Scientist: The target is a DUF3016 domain-containing protein from Idiomarina, possibly just one domain of it: MRVQGILGTVLLAFSFSALAGTAEVSWKDVDSYTDIRPADGLKDRYQQKVMDNLTEHFQSLAEKLPEEQKLEITVTDVDLTGRLEPTFGRSTSNFVRIVREIDFPRMEFDYRLVGSAGEVLKEGQANVKNMSFNYDGLASRVRRNDLYFEEEMLTEWFEETLLNQPDE

The starting design is a 78-residue minibinder: MLEEVIELAEKNGFEPVEYEEDDDSVFVVLKLKDSERIGVIIIIKRYDGDYFVNIYDLGPEAEALAENLIEEIKELIQ

In silico complex, binder last:
Amino acid sequence: MRVQGILGTVLLAFSFSALAGTAEVSWKDVDSYTDIRPADGLKDRYQQKVMDNLTEHFQSLAEKLPEEQKLEITVTDVDLTGRLEPTFGRSTSNFVRIVREIDFPRMEFDYRLVGSAGEVLKEGQANVKNMSFNYDGLASRVRRNDLYFEEEMLTEWFEETLLNQPDE
Amino acid sequence: MLEEVIELAEKNGFEPVEYEEDDDSVFVVLKLKDSERIGVIIIIKRYDGDYFVNIYDLGPEAEALAENLIEEIKELIQ
Repeated sequence: MRVQGILGTVLLAFSFSALAGTAEVSWKDVDSYTDIRPADGLKDRYQQKVMDNLTEHFQSLAEKLPEEQKLEITVTDVDLTGRLEPTFGRSTSNFVRIVREIDFPRMEFDYRLVGSAGEVLKEGQANVKNMSFNYDGLASRVRRNDLYFEEEMLTEWFEETLLNQPDE
Repeated sequence: MLEEVIELAEKNGFEPVEYEEDDDSVFVVLKLKDSERIGVIIIIKRYDGDYFVNIYDLGPEAEALAENLIEEIKELIQ
């Protein structure tokens, strides 16, 4: 006589979260941004991809914060690296983004760093630019991440503004 | 498409230093033949019959040559 109990296991992956800070990113008035590449149908997907990727980057940065802290970001302008130039001829859905050495990215956003009791630890308005490139391994980096310059710019802001400042 | 991009690059005085092609993408790293510095990076991705292209023009030394290459790449992918 064989008893085979299949335990009906609810496969909820119980992840023990690494206990780290979080980020919440809001995108305000995106149609007013300087350059986030508004476009027809296929290019709307690109715009959404940009917002999703930059949101994930802020969330990844916030993991460097203590678990009780939350970084609240309200993006008010984006000026992506380079310029989007249309191709000519039979298809107008093809675009070429040209990054010239002088085409640095820029973003504007409001930020608040909130502690566990809801207290504001730090807040301000940021207008960030990336005015220098790290050329070491650049080809590999931009191959894997077409927002490399934007993300590097945000990383530098985060480290200078939120990590390298002593608590007061 | 990789072969066409490399031919256009060499025509314009560039030398490929790294390149790869797979089913939906082309990746090319270029320098000027007289330079040790990377001057141009070209990334072409194909999605559903369309191209999404990033061209990184990293050096003022090659500006006119890079602009001509860029225009020829635009013609290639249209």

How does it sit?

Colleague: All the structures and outcomes here are model predictions, not experimental measurements. The binder's fourth strand pairs with a target strand, with binder V53, I55 and D57 making backbone hydrogen bonds along target R97 to E101. Binder F27, V29, I41 and I43 cover a helical patch formed by target L138, A139, V142 and R143. The binder's second helix lies over target E85, T87, I98 and R100.

Scientist: The first step is F52N, in the binder's fourth strand, where the phenylalanine only grazes target F95. What does it do to predicted binding?

Colleague: It leaves it about unchanged. The asparagine just brushes target A39, and binder I41 loses touch with target L138. The original ring probably contributes little in this pose. The starting design remains the reference, the best so far, on which each mutation is made.

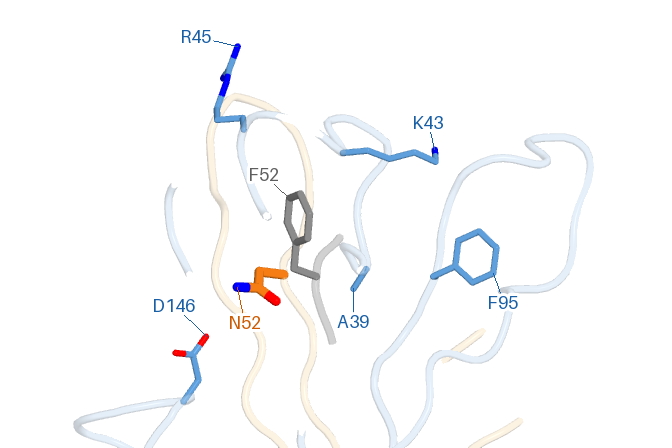
F52N near target A39 and F95, with the old side chain gray, the new one orange and target residues blue. Only one of the repeated predictions is pictured each time, with dashes for its possible hydrogen bonds; a bond that most other predictions lack is treated as absent in the text.

Scientist: Binder D57, further along that strand, lies against target R100 and bonds through its backbone to V99 and E101. Does D57L give the target a stronger predicted partner?

Colleague: Yes, a far stronger one, and it becomes the reference. The leucine rests on target I98 and keeps the V99 bond. Binder Y51 now pairs with target F95, D50 forms a salt bridge with target R45, and F52 reaches target Y46, although a few contacts go, including binder R37's bridge to target E101. Removing a charge that is costly to bury beside I98 may let the strands pair more fully.

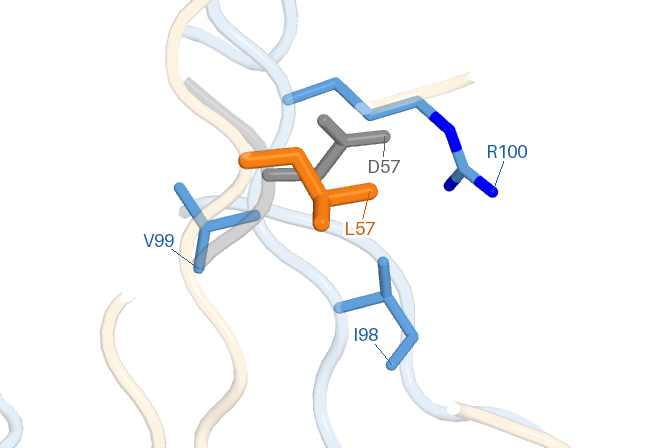
D57L beside target I98, V99 and R100.

Scientist: Binder D50, at the start of that strand, has its new salt bridge and touches target S93. Does D50S retain, exceed or fall short of the reference's predicted binding?

Colleague: It retains it. The serine gives up the bridge and hydrogen-bonds to the backbone of target S93. The charge seems dispensable, and the reference keeps D50.

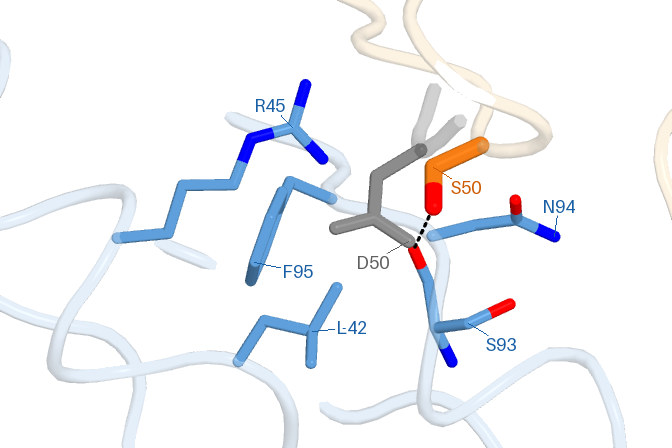
D50S with target R45 and S93.

Scientist: Binder V53, mid-strand, touches target V96 and pairs with F95 and R97. Is V53M a predicted gain, loss or wash?

Colleague: A wash, so the valine stays. Methionine makes the same contacts, while binder I77 eases off target N94. The pairing uses backbone atoms, which may be why a longer side chain adds nothing.

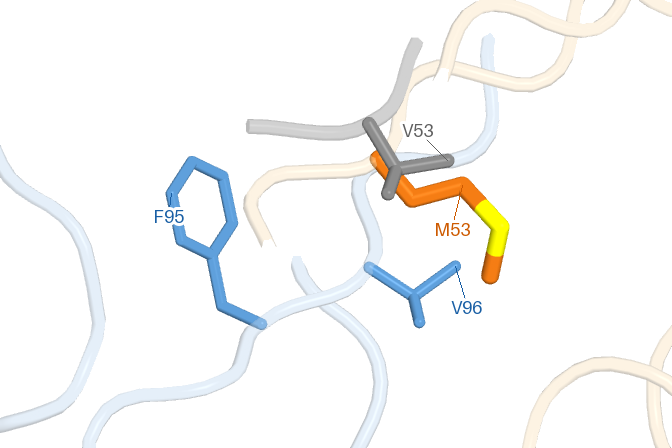
V53M next to target F95 and V96.

Scientist: Binder K45, in the third strand, hydrogen-bonds to the backbone of target R143. Explain what K45R does to modelled binding.

Colleague: It enhances it, and the mutation joins the reference. Arginine keeps that bond and also lies against target D146, forming a salt bridge. Its broad charged tip may serve both partners at once in this design.

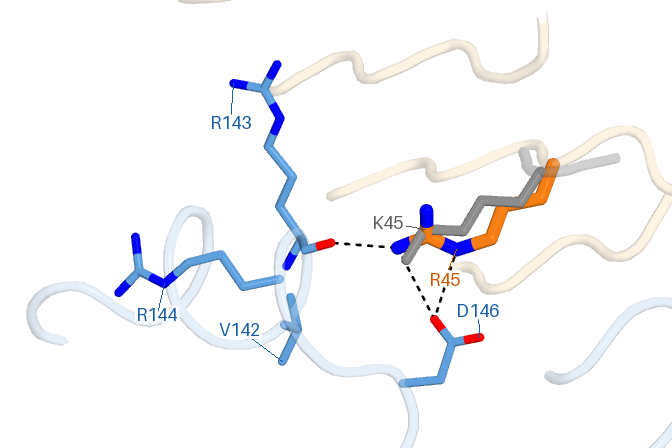
Binder K45R with target R143 and D146.

Scientist: Binder L57 sits on target I98 and pairs with V99. Would L57W make a stronger predicted partner?

Colleague: No, a far weaker one, so the leucine stays. Tryptophan keeps those contacts and adds target R100, and binder K74 and I77 meet target T87. But at the strand's other end, binder Y51 loses its pairing with target F95, and D50 leaves target S93. The bulky ring probably shifts the strand out of its best position.

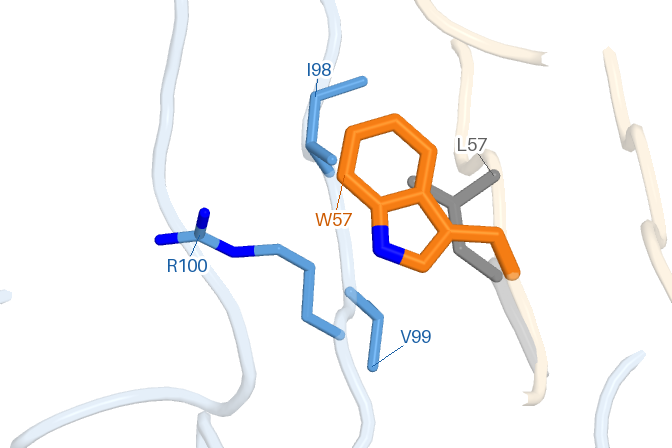
L57W against target I98, V99 and R100.

Scientist: Binder Y51 leans on target N94, and its backbone bonds to N94 and F95. How does Y51W compare with the reference in predicted binding?

Colleague: It falls short and is dropped. Tryptophan makes the same contacts, so they don't explain the loss.

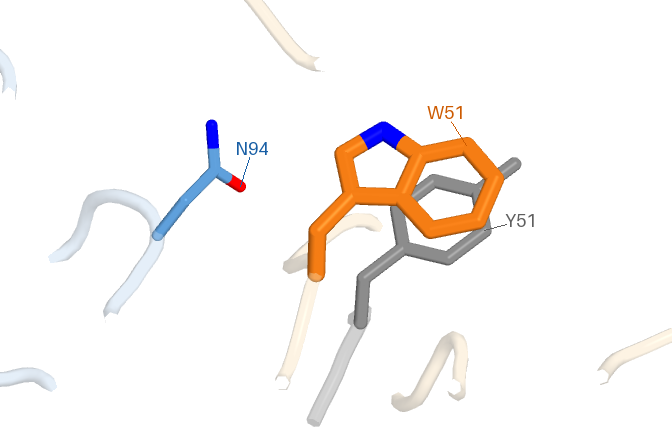
Y51W beside target N94.

Scientist: Binder E63, in the second helix, lies along target R100 and forms a salt bridge with it. For E63N, is the prediction a gain, loss or wash?

Colleague: A large loss, so E63 stays. Asparagine still touches R100 and hydrogen-bonds to it, and binder K74 picks up target F88. A shorter, neutral side chain is likely a poor substitute for an acid facing that arginine.

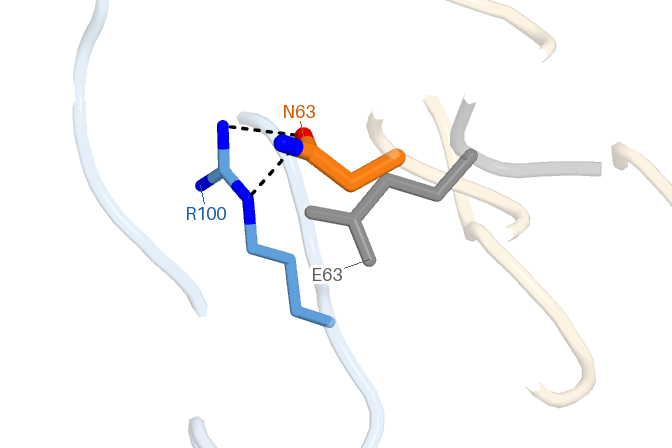
E63N facing target R100.

Scientist: Binder I41, in the third strand, nestles against target L138, A139 and V142. What is I41W expected to do to binding?

Colleague: It impairs it severely and is discarded. Tryptophan touches the same residues, but binder L58 loses target L138. This hydrophobic patch probably suits a compact side chain, with a large ring holding its neighbours away.

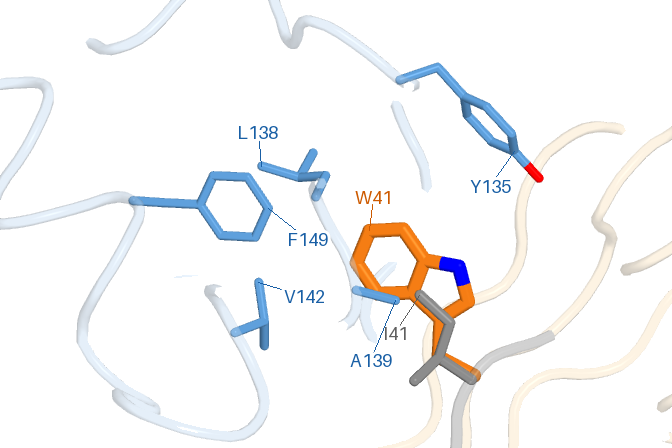
I41W at target L138, A139 and V142.

Scientist: Binder F52 now rests on target F95. Does F52W give a stronger partner in the predictions?

Colleague: Yes, a stronger one, and it is the new reference. Tryptophan keeps F95 and extends to R45, Y46 and K49 on a target helix. Binder R37 also meets target Y135, and K74 settles against target E85. The earlier asparagine cost nothing, so the gain likely comes from surface that only the larger ring covers well.

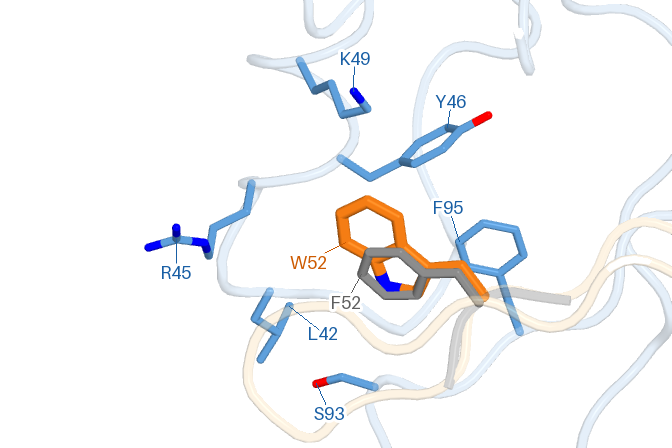
F52W among target R45, Y46, K49 and F95.

Scientist: This step combines D22E, V53A and L58R. Binder D22, in the first strand, has no lasting target contact. V53 touches target V96 and pairs with F95 and R97, while L58, in a loop, touches target F133, Y135 and L138. Does the variant retain, exceed or fall short of the reference's predicted binding?

Colleague: It exceeds it, and all three are carried forward. Binder E22 forms a salt bridge with target R143, A53 keeps the valine's contacts, and R58 lies against target Y135 and E101, bridging to the latter. Nearby, binder N54 gains target R97 and L57 gains R100, while I55 loses target I98. The new charge pairs are a plausible cause, but no single mutation can take the credit.

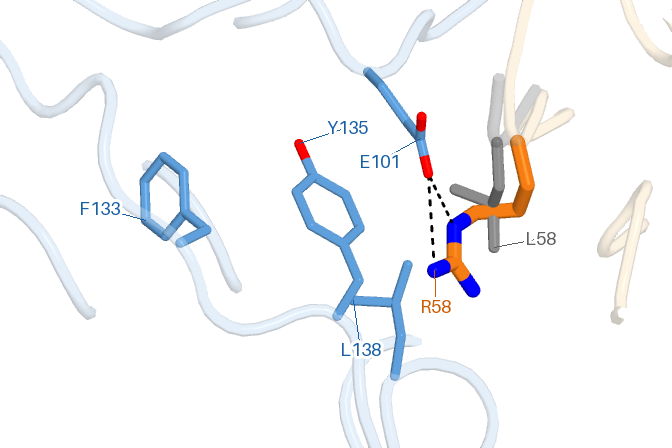
L58R with target E101, F133, Y135 and L138.

Scientist: Binder L57 now touches target I98 and R100 and pairs with V99 and E101. Is L57Q a computed gain, loss or wash?

Colleague: A wash, and the reference keeps leucine. Glutamine holds both backbone pairings but loses the side-chain contacts, and binder D48's salt bridge to target R45 lapses. So hydrophobic contact seems optional here. Taken with aspartate and tryptophan, this suggests the position needs a neutral side chain of moderate size.

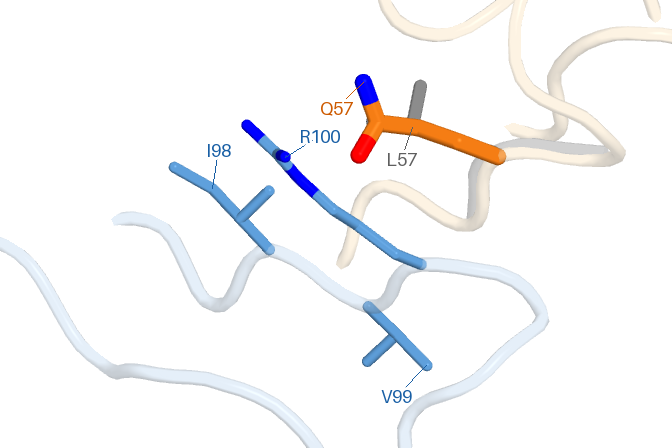
L57Q alongside target I98, V99 and R100.

Scientist: Binder R45 bonds to the backbone of target R143 and forms a salt bridge with D146. What does the reversal R45K do to predicted binding?

Colleague: It leaves it about the same, and arginine stays. Lysine loses the backbone bond but now makes the D146 bridge, which it lacked earlier. That bridge may matter more than which basic residue supplies it, so arginine's advantage appears to depend on the surrounding design.

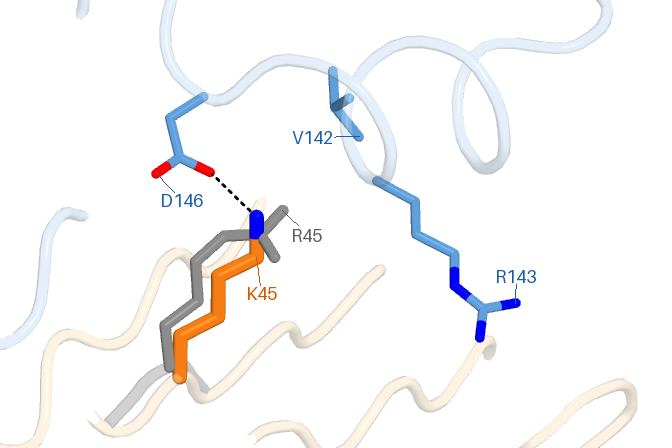
Binder R45K near target R143 and D146.

Scientist: Q78, the binder's C-terminal residue, touches G89 in a target loop. Would Q78S be a stronger predicted partner?

Colleague: No, an equivalent one, and it isn't adopted. Serine hydrogen-bonds to the backbone of target F88 instead. A chain end is often mobile, so trading contacts there may count for little.

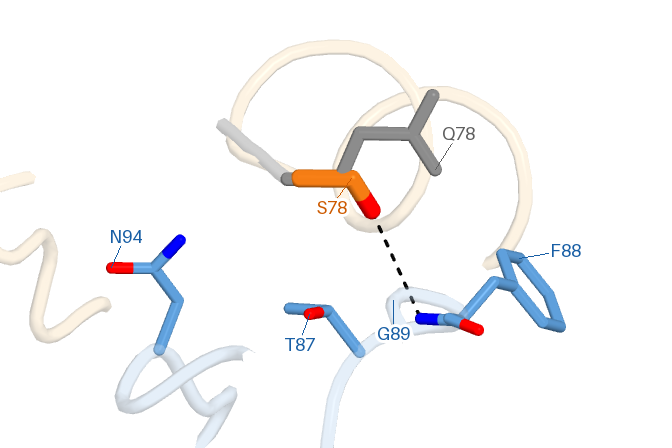
Q78S by target F88 and G89.

Scientist: Binder I77, at the end of the second helix, touches target T87, and its backbone bonds to N94. Where does I77T stand against the reference in modelled binding?

Colleague: It retains it, and I77 stays. Threonine keeps the backbone bond and lets go of T87, suggesting that this side-chain contact is minor.

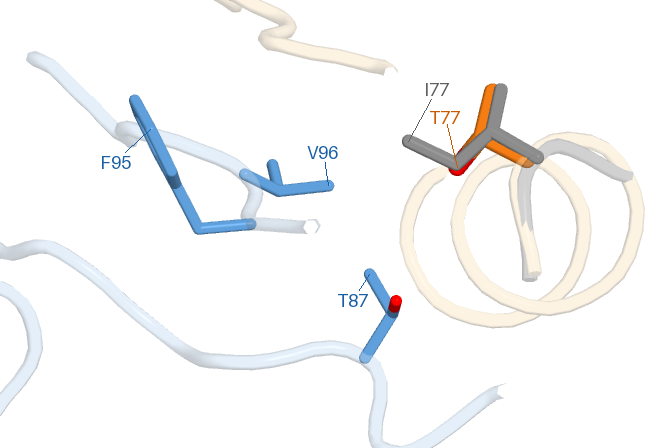
I77T near target T87.

Scientist: Take binder Q78 again, still against target G89. Is Q78E a predicted gain, loss or wash?

Colleague: A wash, with no change to the reference. Glutamate touches target F88 and G89 and hydrogen-bonds to the G89 backbone. As with serine, contacts at this tip seem to carry little weight.

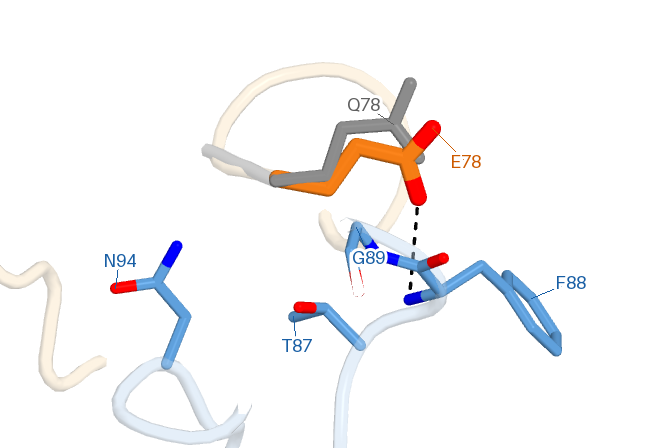
Q78E with target F88 and G89.

Scientist: Binder D50 has a salt bridge to target R45 and a hydrogen bond to S93. Explain D50E's effect on predicted binding.

Colleague: It leaves it essentially unchanged, so D50 remains. Glutamate keeps both interactions and rests against S93. Since serine also served, the position appears tolerant of different polar side chains.

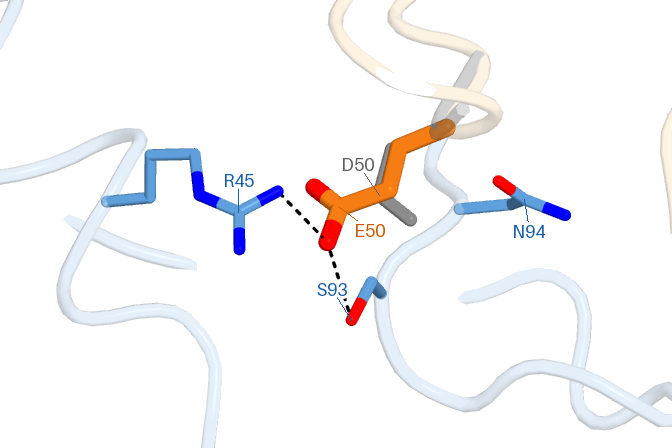
D50E with target R45 and S93.

Scientist: Binder D48, in the loop before the fourth strand, also forms a salt bridge with target R45. Does D48S give the target a stronger predicted partner?

Colleague: No, an equivalent one, and the aspartate stays. Serine lies against target R45 and bonds to it through its own backbone, while binder E20 loses its close contact with target R143. Neighbouring binder D50 may supply enough negative charge.

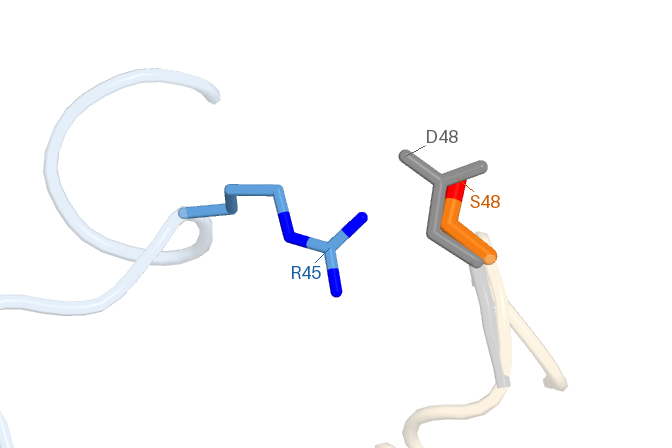
D48S beside target R45.

Scientist: Which design is best overall?

Colleague: The one carrying D22E, K45R, F52W, V53A, D57L and L58R. It is predicted to bind far better than the start, with a confidently modelled interface. Its sequence is: MLEEVIELAEKNGFEPVEYEEEDDSVFVVLKLKDSERIGVIIIIRRYDGDYWANIYLRGPEAEALAENLIEEIKELIQ

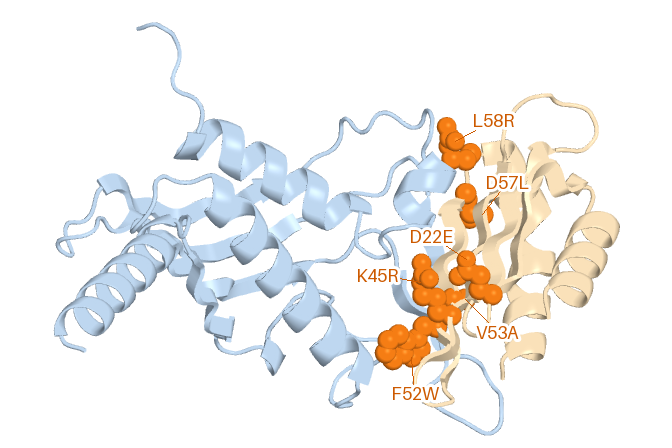
The final complex, with the target pale blue, the binder pale orange and side chains that differ from the start as orange spheres.

Scientist: So what does this target want from a binder?

Colleague: The predictions favor a binder strand paired along target F95 to E101, through the backbones of positions 51, 53, 55 and 57. Position 57 does best neutral and medium-sized, as leucine or glutamine. Tryptophan suits position 52, where it spans target F95 and the helix bearing Y46, while tyrosine is preferred at 51. Binder F27, I41, I43 and Y56 cover the patch around target A139 and V142, with compact isoleucine favored at 41.

Around that core, they favor glutamate at binder position 63 facing target R100, and a basic residue at 45 facing target D146. Binder E22 opposite target R143 and R58 opposite target E101 fit the same pattern, though their support comes only from a combined step. Binder positions 48, 50, 53, 77 and 78 tolerate the substitutions tried. What the predictions disfavor is aspartate at 57, asparagine at 63, and tryptophan at 41, 51 or 57.